# Designing a nanobody against a LytTR-type domain

The target is a bacterial HTH LytTR-type domain-containing protein, or possibly one domain of it.

Target sequence: MNIFEYTFRMLEVHTKEGVYYQQAKISECLEKMRPYGFAMPHKSFVVNLDQVRGIKGYEITMMDGSVLPLSQKKGKAFREELNLFLAGRL

Starting nanobody (VHH): QVQLQESGGGLVQAGGSLRLSCAASGNIFGINIMGWYRQAPGKEREFVASITRQGITDYADSVKGRFTISRDNAKNTVYLQMNSLKPEDTAVYYCAVARRRPGRKYGKDHYWGQGTQVTVSS

Predicted structure:
Amino acid sequence: MNIFEYTFRMLEVHTKEGVYYQQAKISECLEKMRPYGFAMPHKSFVVNLDQVRGIKGYEITMMDGSVLPLSQKKGKAFREELNLFLAGRL
Amino acid sequence: QVQLQESGGGLVQAGGSLRLSCAASGNIFGINIMGWYRQAPGKEREFVASITRQGITDYADSVKGRFTISRDNAKNTVYLQMNSLKPEDTAVYYCAVARRRPGRKYGKDHYWGQGTQVTVSS
Repeated sequence: MNIFEYTFRMLEVHTKEGVYYQQAKISECLEKMRPYGFAMPHKSFVVNLDQVRGIKGYEITMMDGSVLPLSQKKGKAFREELNLFLAGRL
Repeated sequence: QVQLQESGGGLVQAGGSLRLSCAASGNIFGINIMGWYRQAPGKEREFVASITRQGITDYADSVKGRFTISRDNAKNTVYLQMNSLKPEDTAVYYCAVARRRPGRKYGKDHYWGQGTQVTVSS
């Protein structure tokens, strides 16, 4: 389970087996998943920090080559969370 | 490009029913989630209901049990059956569609209709 994507109050769960849906708020998803090394780079995404390859500007590259947006508002906090994760493994 | 054509709005007495429709046309491949939002005078636009291609639904608490969202995937059309209407349901209702970007694993383009007026008289 690598990415949660929020669309029209539907939470898309992206897994190796496919895409599944949950009726949940993305803020509740973040709170539940944060202890497992997840963070929110953008209002529409919660991502597994273990699967982040890097950050360049306002874009995040995932290990599978996919690109996700990093919002200006969340950028500082997300970079700090990623750095802590890499340094110590949550 | 996705074009949205809404219909079914109007004036209705409290306790009555209306059925809204929204047909999507144009580049409809990859339409993933369809839904309805509404905006009353002086208020911010609020979520009403959404439905996935697989038929999974979500509803705002204020409409649960009274409104039913459905879709016809063959026609790329979403419906909102509104029963037991109340004056507080008065609003402009907007069709919303999310289409997966071609060649992308994540992210969607959002498309909105022009809105259809629903007025519920007491």

The site spans strands and adjoining loops of the target, mixing nonpolar side chains (I3, F8, M10, F45, L68) with polar and charged ones (E5, R9, E12, Q23, D64). Numbering is sequential along each chain and follows no antibody scheme. All structures and outcomes are computed, not measured. Each round mutates the template, the best design so far, and is compared with it.

## Round 1: T52I+Q54T

The T52I+Q54T variant is predicted to keep about the affinity of the template. In CDR2, isoleucine rests against target M10 and Y21, just as threonine does. Binder Q54 only grazes Y21, and its replacement finds no steady partner. Elsewhere, binder I33 leaves M10, I56 leaves Y21, and K108 loses its hydrogen bond to target T7. The template is unchanged.

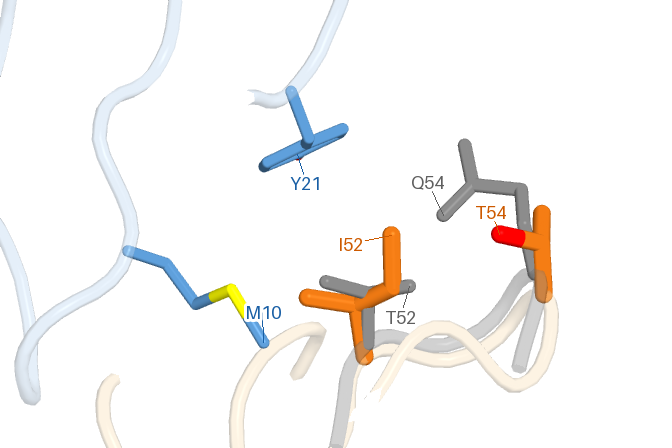
T52I+Q54T beside target M10 and Y21, with old side chains in gray, new ones in orange and target residues in blue. In every panel, a dashed line is a polar contact in that particular model; the discussion ignores those that don't recur across predictions.

## Round 2: Y106R

Carrying Y106R, the binder is impaired in predicted binding. The CDR3 tyrosine lies against target I3, H14, F45, S66 and L68, a largely nonpolar patch that probably suits a ring better than a charged chain. The arginine variant cannot be placed reliably, so its contacts are unknown. Tyrosine stays.

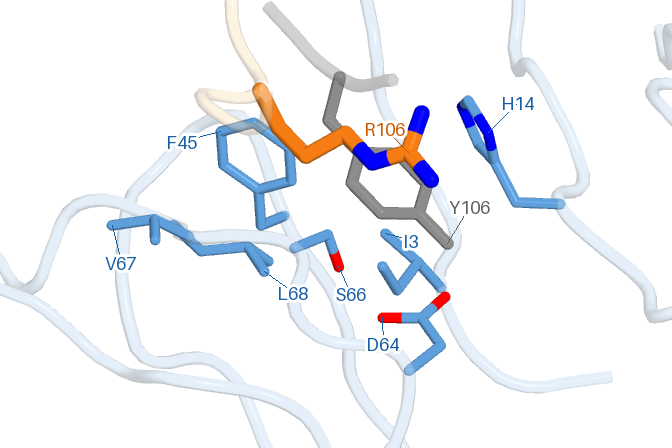
Y106R with target I3, H14, F45 and L68.

## Round 3: A98L

Introduce A98L and the result is a large decline in predicted binding. Alanine at this CDR3 position touches target F8, which is also surrounded by binder I33, Y37, F47, S50, A96 and H110. Leucine may fit poorly in such close quarters, although no dependable model of the complex shows how. Alanine is retained.

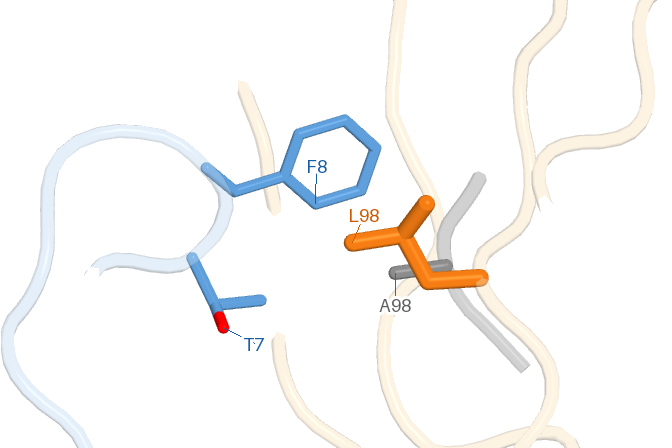
A98L next to target T7 and F8.

## Round 4: T52V+D58N

The T52V+D58N variant is expected to gain greatly in affinity. Valine keeps threonine's branched shape and its contacts with target M10 and Y21, offering them a methyl group in place of a hydroxyl. Also in CDR2, residue 58 trades a salt bridge with target R9 for a hydrogen bond to the R9 backbone, while staying against Q23. Binder Y59 loses its backbone hydrogen bond to R9, and I33 leaves M10. This round cannot divide the credit between the mutations, and both enter the template.

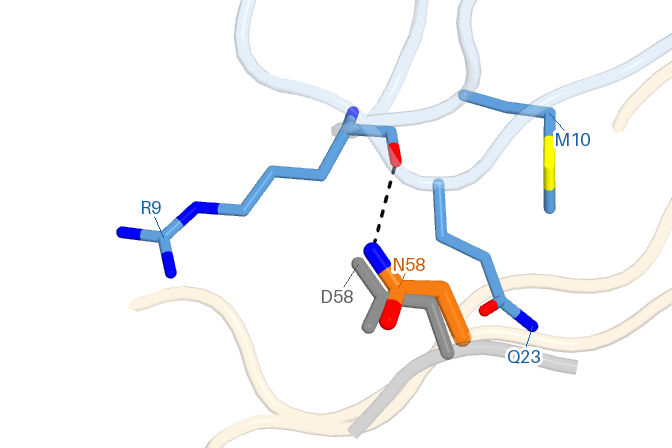
D58N with target R9, M10 and Q23.

## Round 5: Q54L+Y106F

With Q54L+Y106F, the binder is weaker in modelled binding than the template. Binder Q54 now rests against target Y21, a contact that leucine fails to hold. Phenylalanine covers the same patch as Y106, but the backbone hydrogen bond from that position to target V67 disappears. Since the missing hydroxyl does not make that bond, the loop may have shifted. Either mutation could be responsible, and neither is kept.

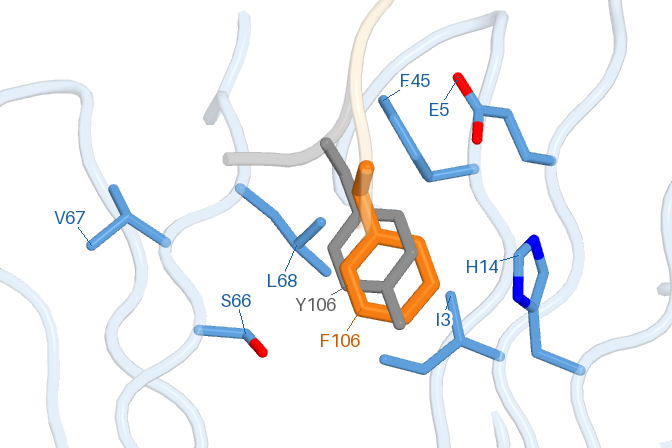
Y106F among target I3, H14, F45, V67 and L68.

## Round 6: I33T

Introducing I33T brings no real shift in predicted binding. In CDR1, threonine touches target T7 and F8 as isoleucine does, suggesting that a smaller branched side chain suffices. Binder N32 loses its hydrogen bond to target E12 and K108 loses its packing against T7, at little apparent cost. The template keeps isoleucine.

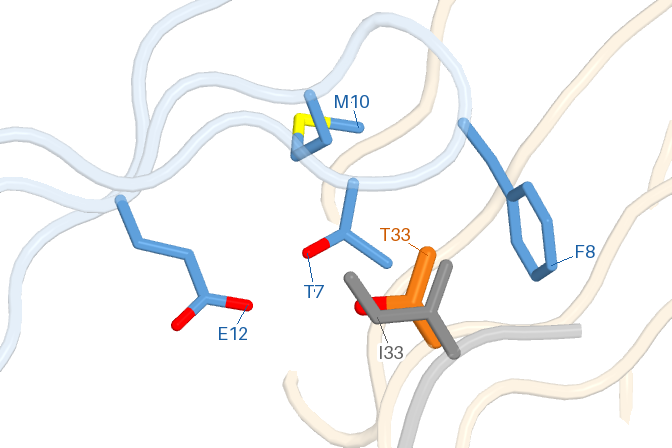
I33T near target T7, F8 and M10.

## Round 7: N32T+T57S

The N32T+T57S variant is predicted to gain affinity. In CDR1, N32 hydrogen-bonds to target E12, whereas threonine only brushes E12 and Y21. In CDR2, residue 57 bonds to target Q23 through its backbone, which serine does equally well. Binder K108 loses its packing against target T7. These contacts do not explain the gain, but the pair is carried forward.

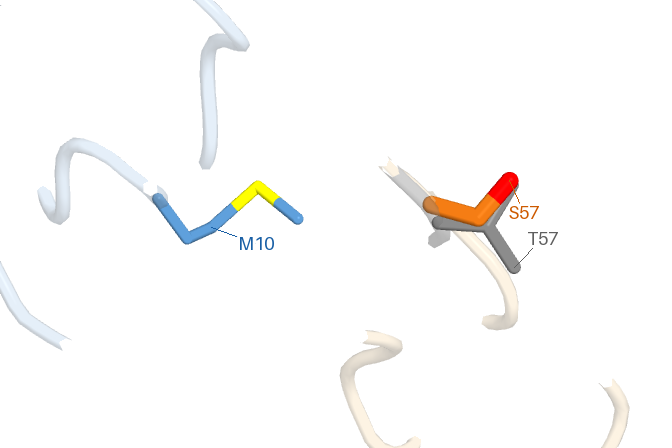
T57S near target M10.

## Round 8: S50N+V97T

Carrying S50N+V97T, the binder is severely impaired in predicted binding. Binder S50 in CDR2 both touches target F8 and hydrogen-bonds to its backbone, while V97 in CDR3 scarcely reaches F8. The variant yields no trustworthy binding arrangement. Asparagine may be too large for serine's place, but a polar residue at 97 could also disturb the loop. Both mutations are discarded.

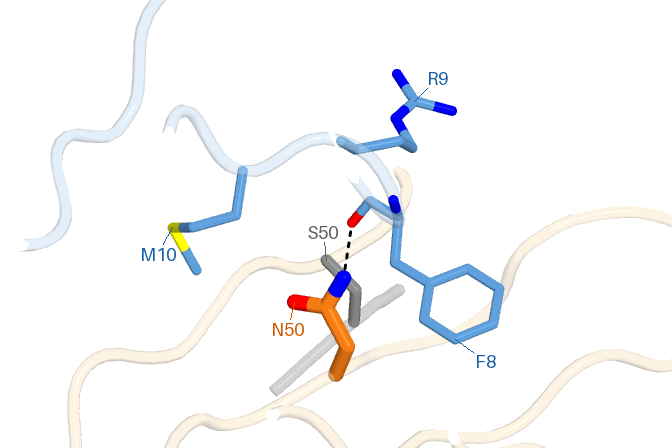
S50N beside target F8, R9 and M10.

## Round 9: N58Y+Y106T

Introduce N58Y+Y106T and modelled binding falls sharply. Tyrosine at 58 leans against target R9 and Q23 but lacks asparagine's hydrogen bond to the R9 backbone. Threonine at 106 still reaches target I3, H14, F45 and L68, yet loses S66 and the backbone bond to V67. A short side chain probably covers this patch less fully than a ring, although the two effects cannot be separated. The template stands.

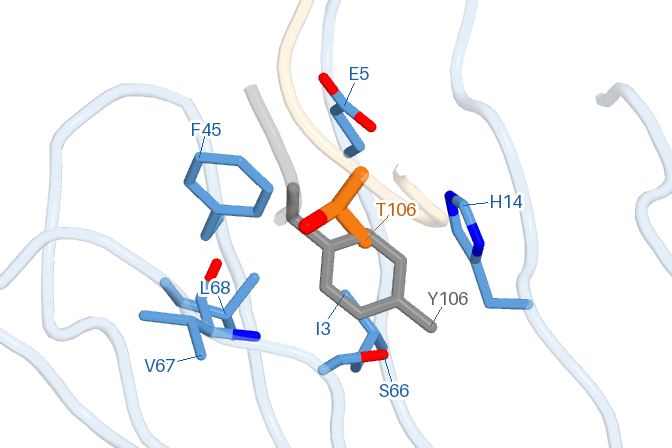
Y106T with target I3, H14, F45, S66 and L68.

## Round 10: K108Y

The K108Y variant is expected to bind more tightly. In CDR3, lysine forms salt bridges with target E5 and E12. Tyrosine instead lies across E5, T7 and E12 and hydrogen-bonds to E12. Binder R100 takes over the salt bridges to both glutamates, and H110 gains a hydrogen bond to target T7, while I33 loses touch with T7. The ring apparently adds surface contact while a neighbor supplies the charge. K108Y joins the template.

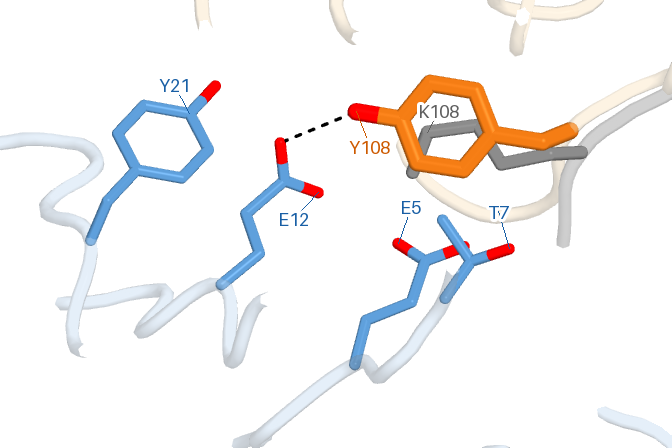
K108Y facing target E5, T7 and E12.

## Round 11: A98Y

With A98Y, the binder is impaired in computed binding. Tyrosine keeps alanine's contact with target F8 and extends to T7, which binder I33 also regains. However, binder H110 loses its hydrogen bond to T7, and both H110 and W112 come away from F8. The ring seems to displace useful neighbors. Leucine is smaller yet costs more in round 3, so size alone is not the explanation. Alanine remains.

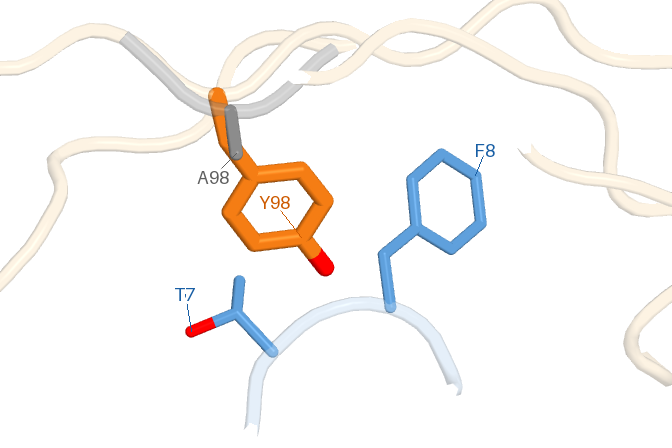
A98Y against target T7 and F8.

## Round 12: N58R

Introducing N58R leaves predicted binding about level. Arginine gives up the hydrogen bond to the target R9 backbone, but touches M10 and Q23 and hydrogen-bonds to Q23 and the Q22 backbone. Binder I56 moves from target M10 to Y21, and S57 loses its backbone bond to Q23. Gains and losses appear to cancel, and asparagine stays.

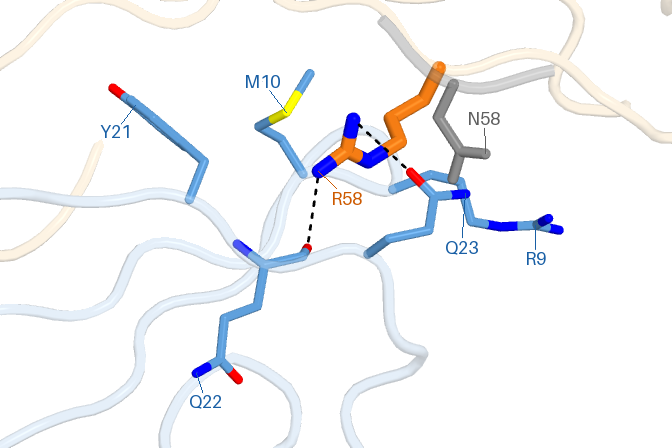
N58R with target R9, M10, Q22 and Q23.

## Round 13: Y106G+Y108R

The Y106G+Y108R variant is predicted to lose much of its affinity. Glycine makes a backbone hydrogen bond with target V67 but has no side chain to cover the nonpolar patch. Arginine at 108 replaces the ring's contacts with salt bridges to target E5 and E12. Binder R100 loses its bridge to E5, K105 its bridge to D64, and H110 its bond to T7, although I33 regains T7. Removing either ring plausibly contributes, and both tyrosines are retained.

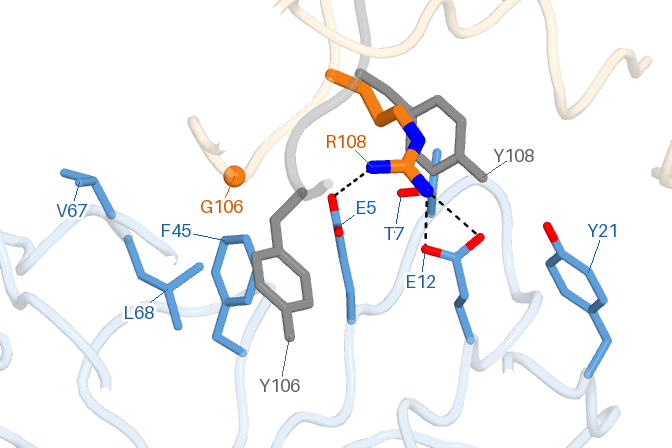
Y106G+Y108R with target E5, E12, F45, V67 and L68.

## Round 14: I33V+Y106R

Carrying I33V+Y106R, the binder is far weaker in modelled binding. Valine keeps contact with target F8 and exchanges M10 for T7. Arginine reaches most of the tyrosine's patch, apart from S66, hydrogen-bonds to target H14 and forms a salt bridge with D64. Binder K105 loses its own bridge to D64, so that charge pair is merely reassigned. Round 2 makes arginine the likelier cause, although valine is not tested alone. Neither is adopted.

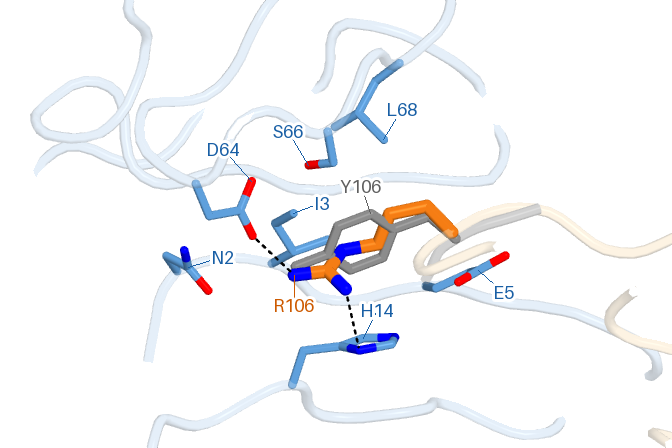
Y106R beside target I3, H14, D64 and L68.

## Round 15: S50L+A98F

Introduce S50L+A98F and the result is a steep drop in predicted binding. Both mutations enlarge small residues that touch target F8, and leucine also lacks the hydroxyl with which serine can bond to the F8 backbone. Crowding is a reasonable inference, but the complex is too uncertain to reveal new contacts. The template is unchanged.

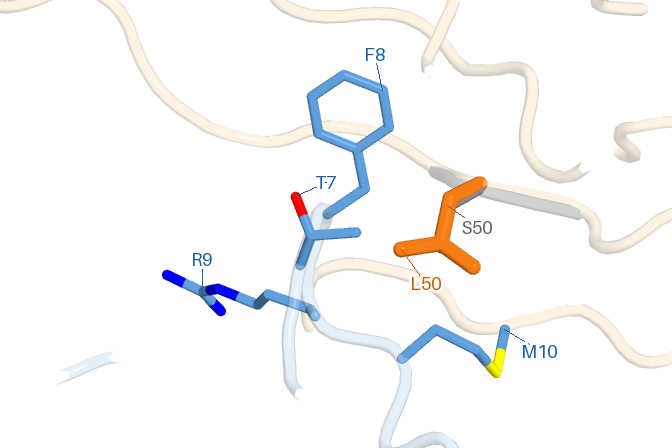
S50L, with the variant laid onto the earlier design's pose, near target T7, F8, R9 and M10.

## Round 16: N58D

The N58D variant is expected to lose affinity. Aspartate stays against target Q23 and restores the salt bridge with R9, at the expense of the hydrogen bond to the R9 backbone. Binder Y59 recovers its backbone bond to R9, and I56 gains contact with Q23. Despite these additions, asparagine is favored, perhaps because its amide can donate to a backbone carbonyl and is less costly to strip of water. This reversal suggests that D58N contributes to the gain in round 4. Asparagine is kept.

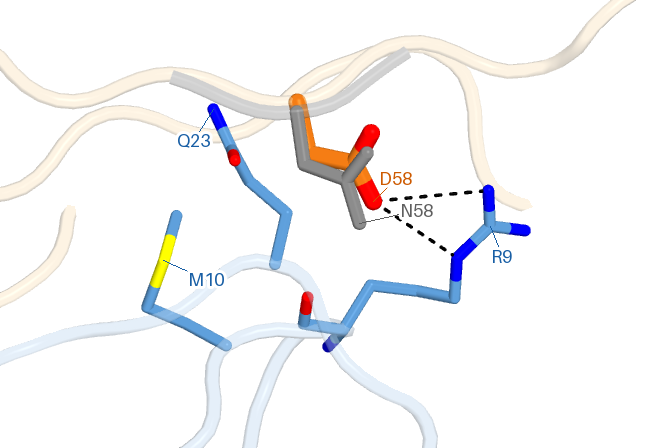
N58D with target R9, M10 and Q23.

## What the target wants from a binder

The best design carries N32T+T52V+T57S+D58N+K108Y. Its interface is modelled with confidence, and it is predicted to bind far better than the starting nanobody.

Final sequence: QVQLQESGGGLVQAGGSLRLSCAASGNIFGITIMGWYRQAPGKEREFVASIVRQGISNYADSVKGRFTISRDNAKNTVYLQMNSLKPEDTAVYYCAVARRRPGRKYGYDHYWGQGTQVTVSS

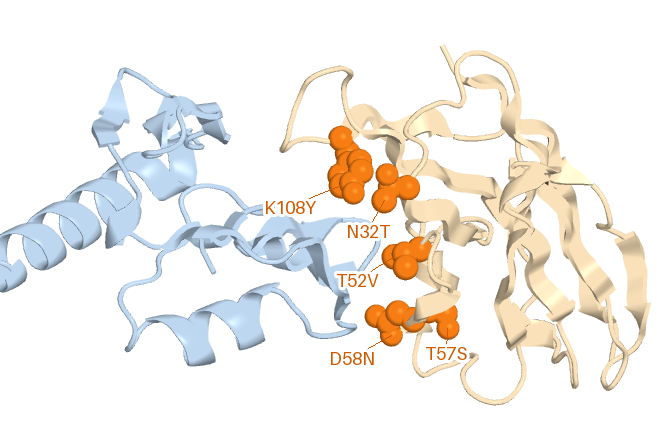
The final complex, with the target in pale blue, the binder in pale orange and side chains that differ from the start as orange spheres.

The predictions favor enclosing target F8 with binder I33, Y37, F47, A96, H110 and W112, while keeping serine at 50 and alanine at 98. Every variant that enlarges either of these small residues fares worse, although position 50 is never changed alone.

In CDR3, the models favor tyrosine at 106, over the target patch around I3, F45 and L68, and tyrosine at 108, across E5, T7 and E12. Positive charge appears better placed at binder R100 and K105, which pair with the target's acidic residues.

In CDR2, the favored design sets valine at 52 against target M10 and Y21, and asparagine at 58 against the R9 backbone. Arginine does about as well at 58, whereas aspartate does worse. Overall, the predictions advise against bulk beside target F8, against charged or small residues at binder 106, and against assuming that an added salt bridge strengthens binding.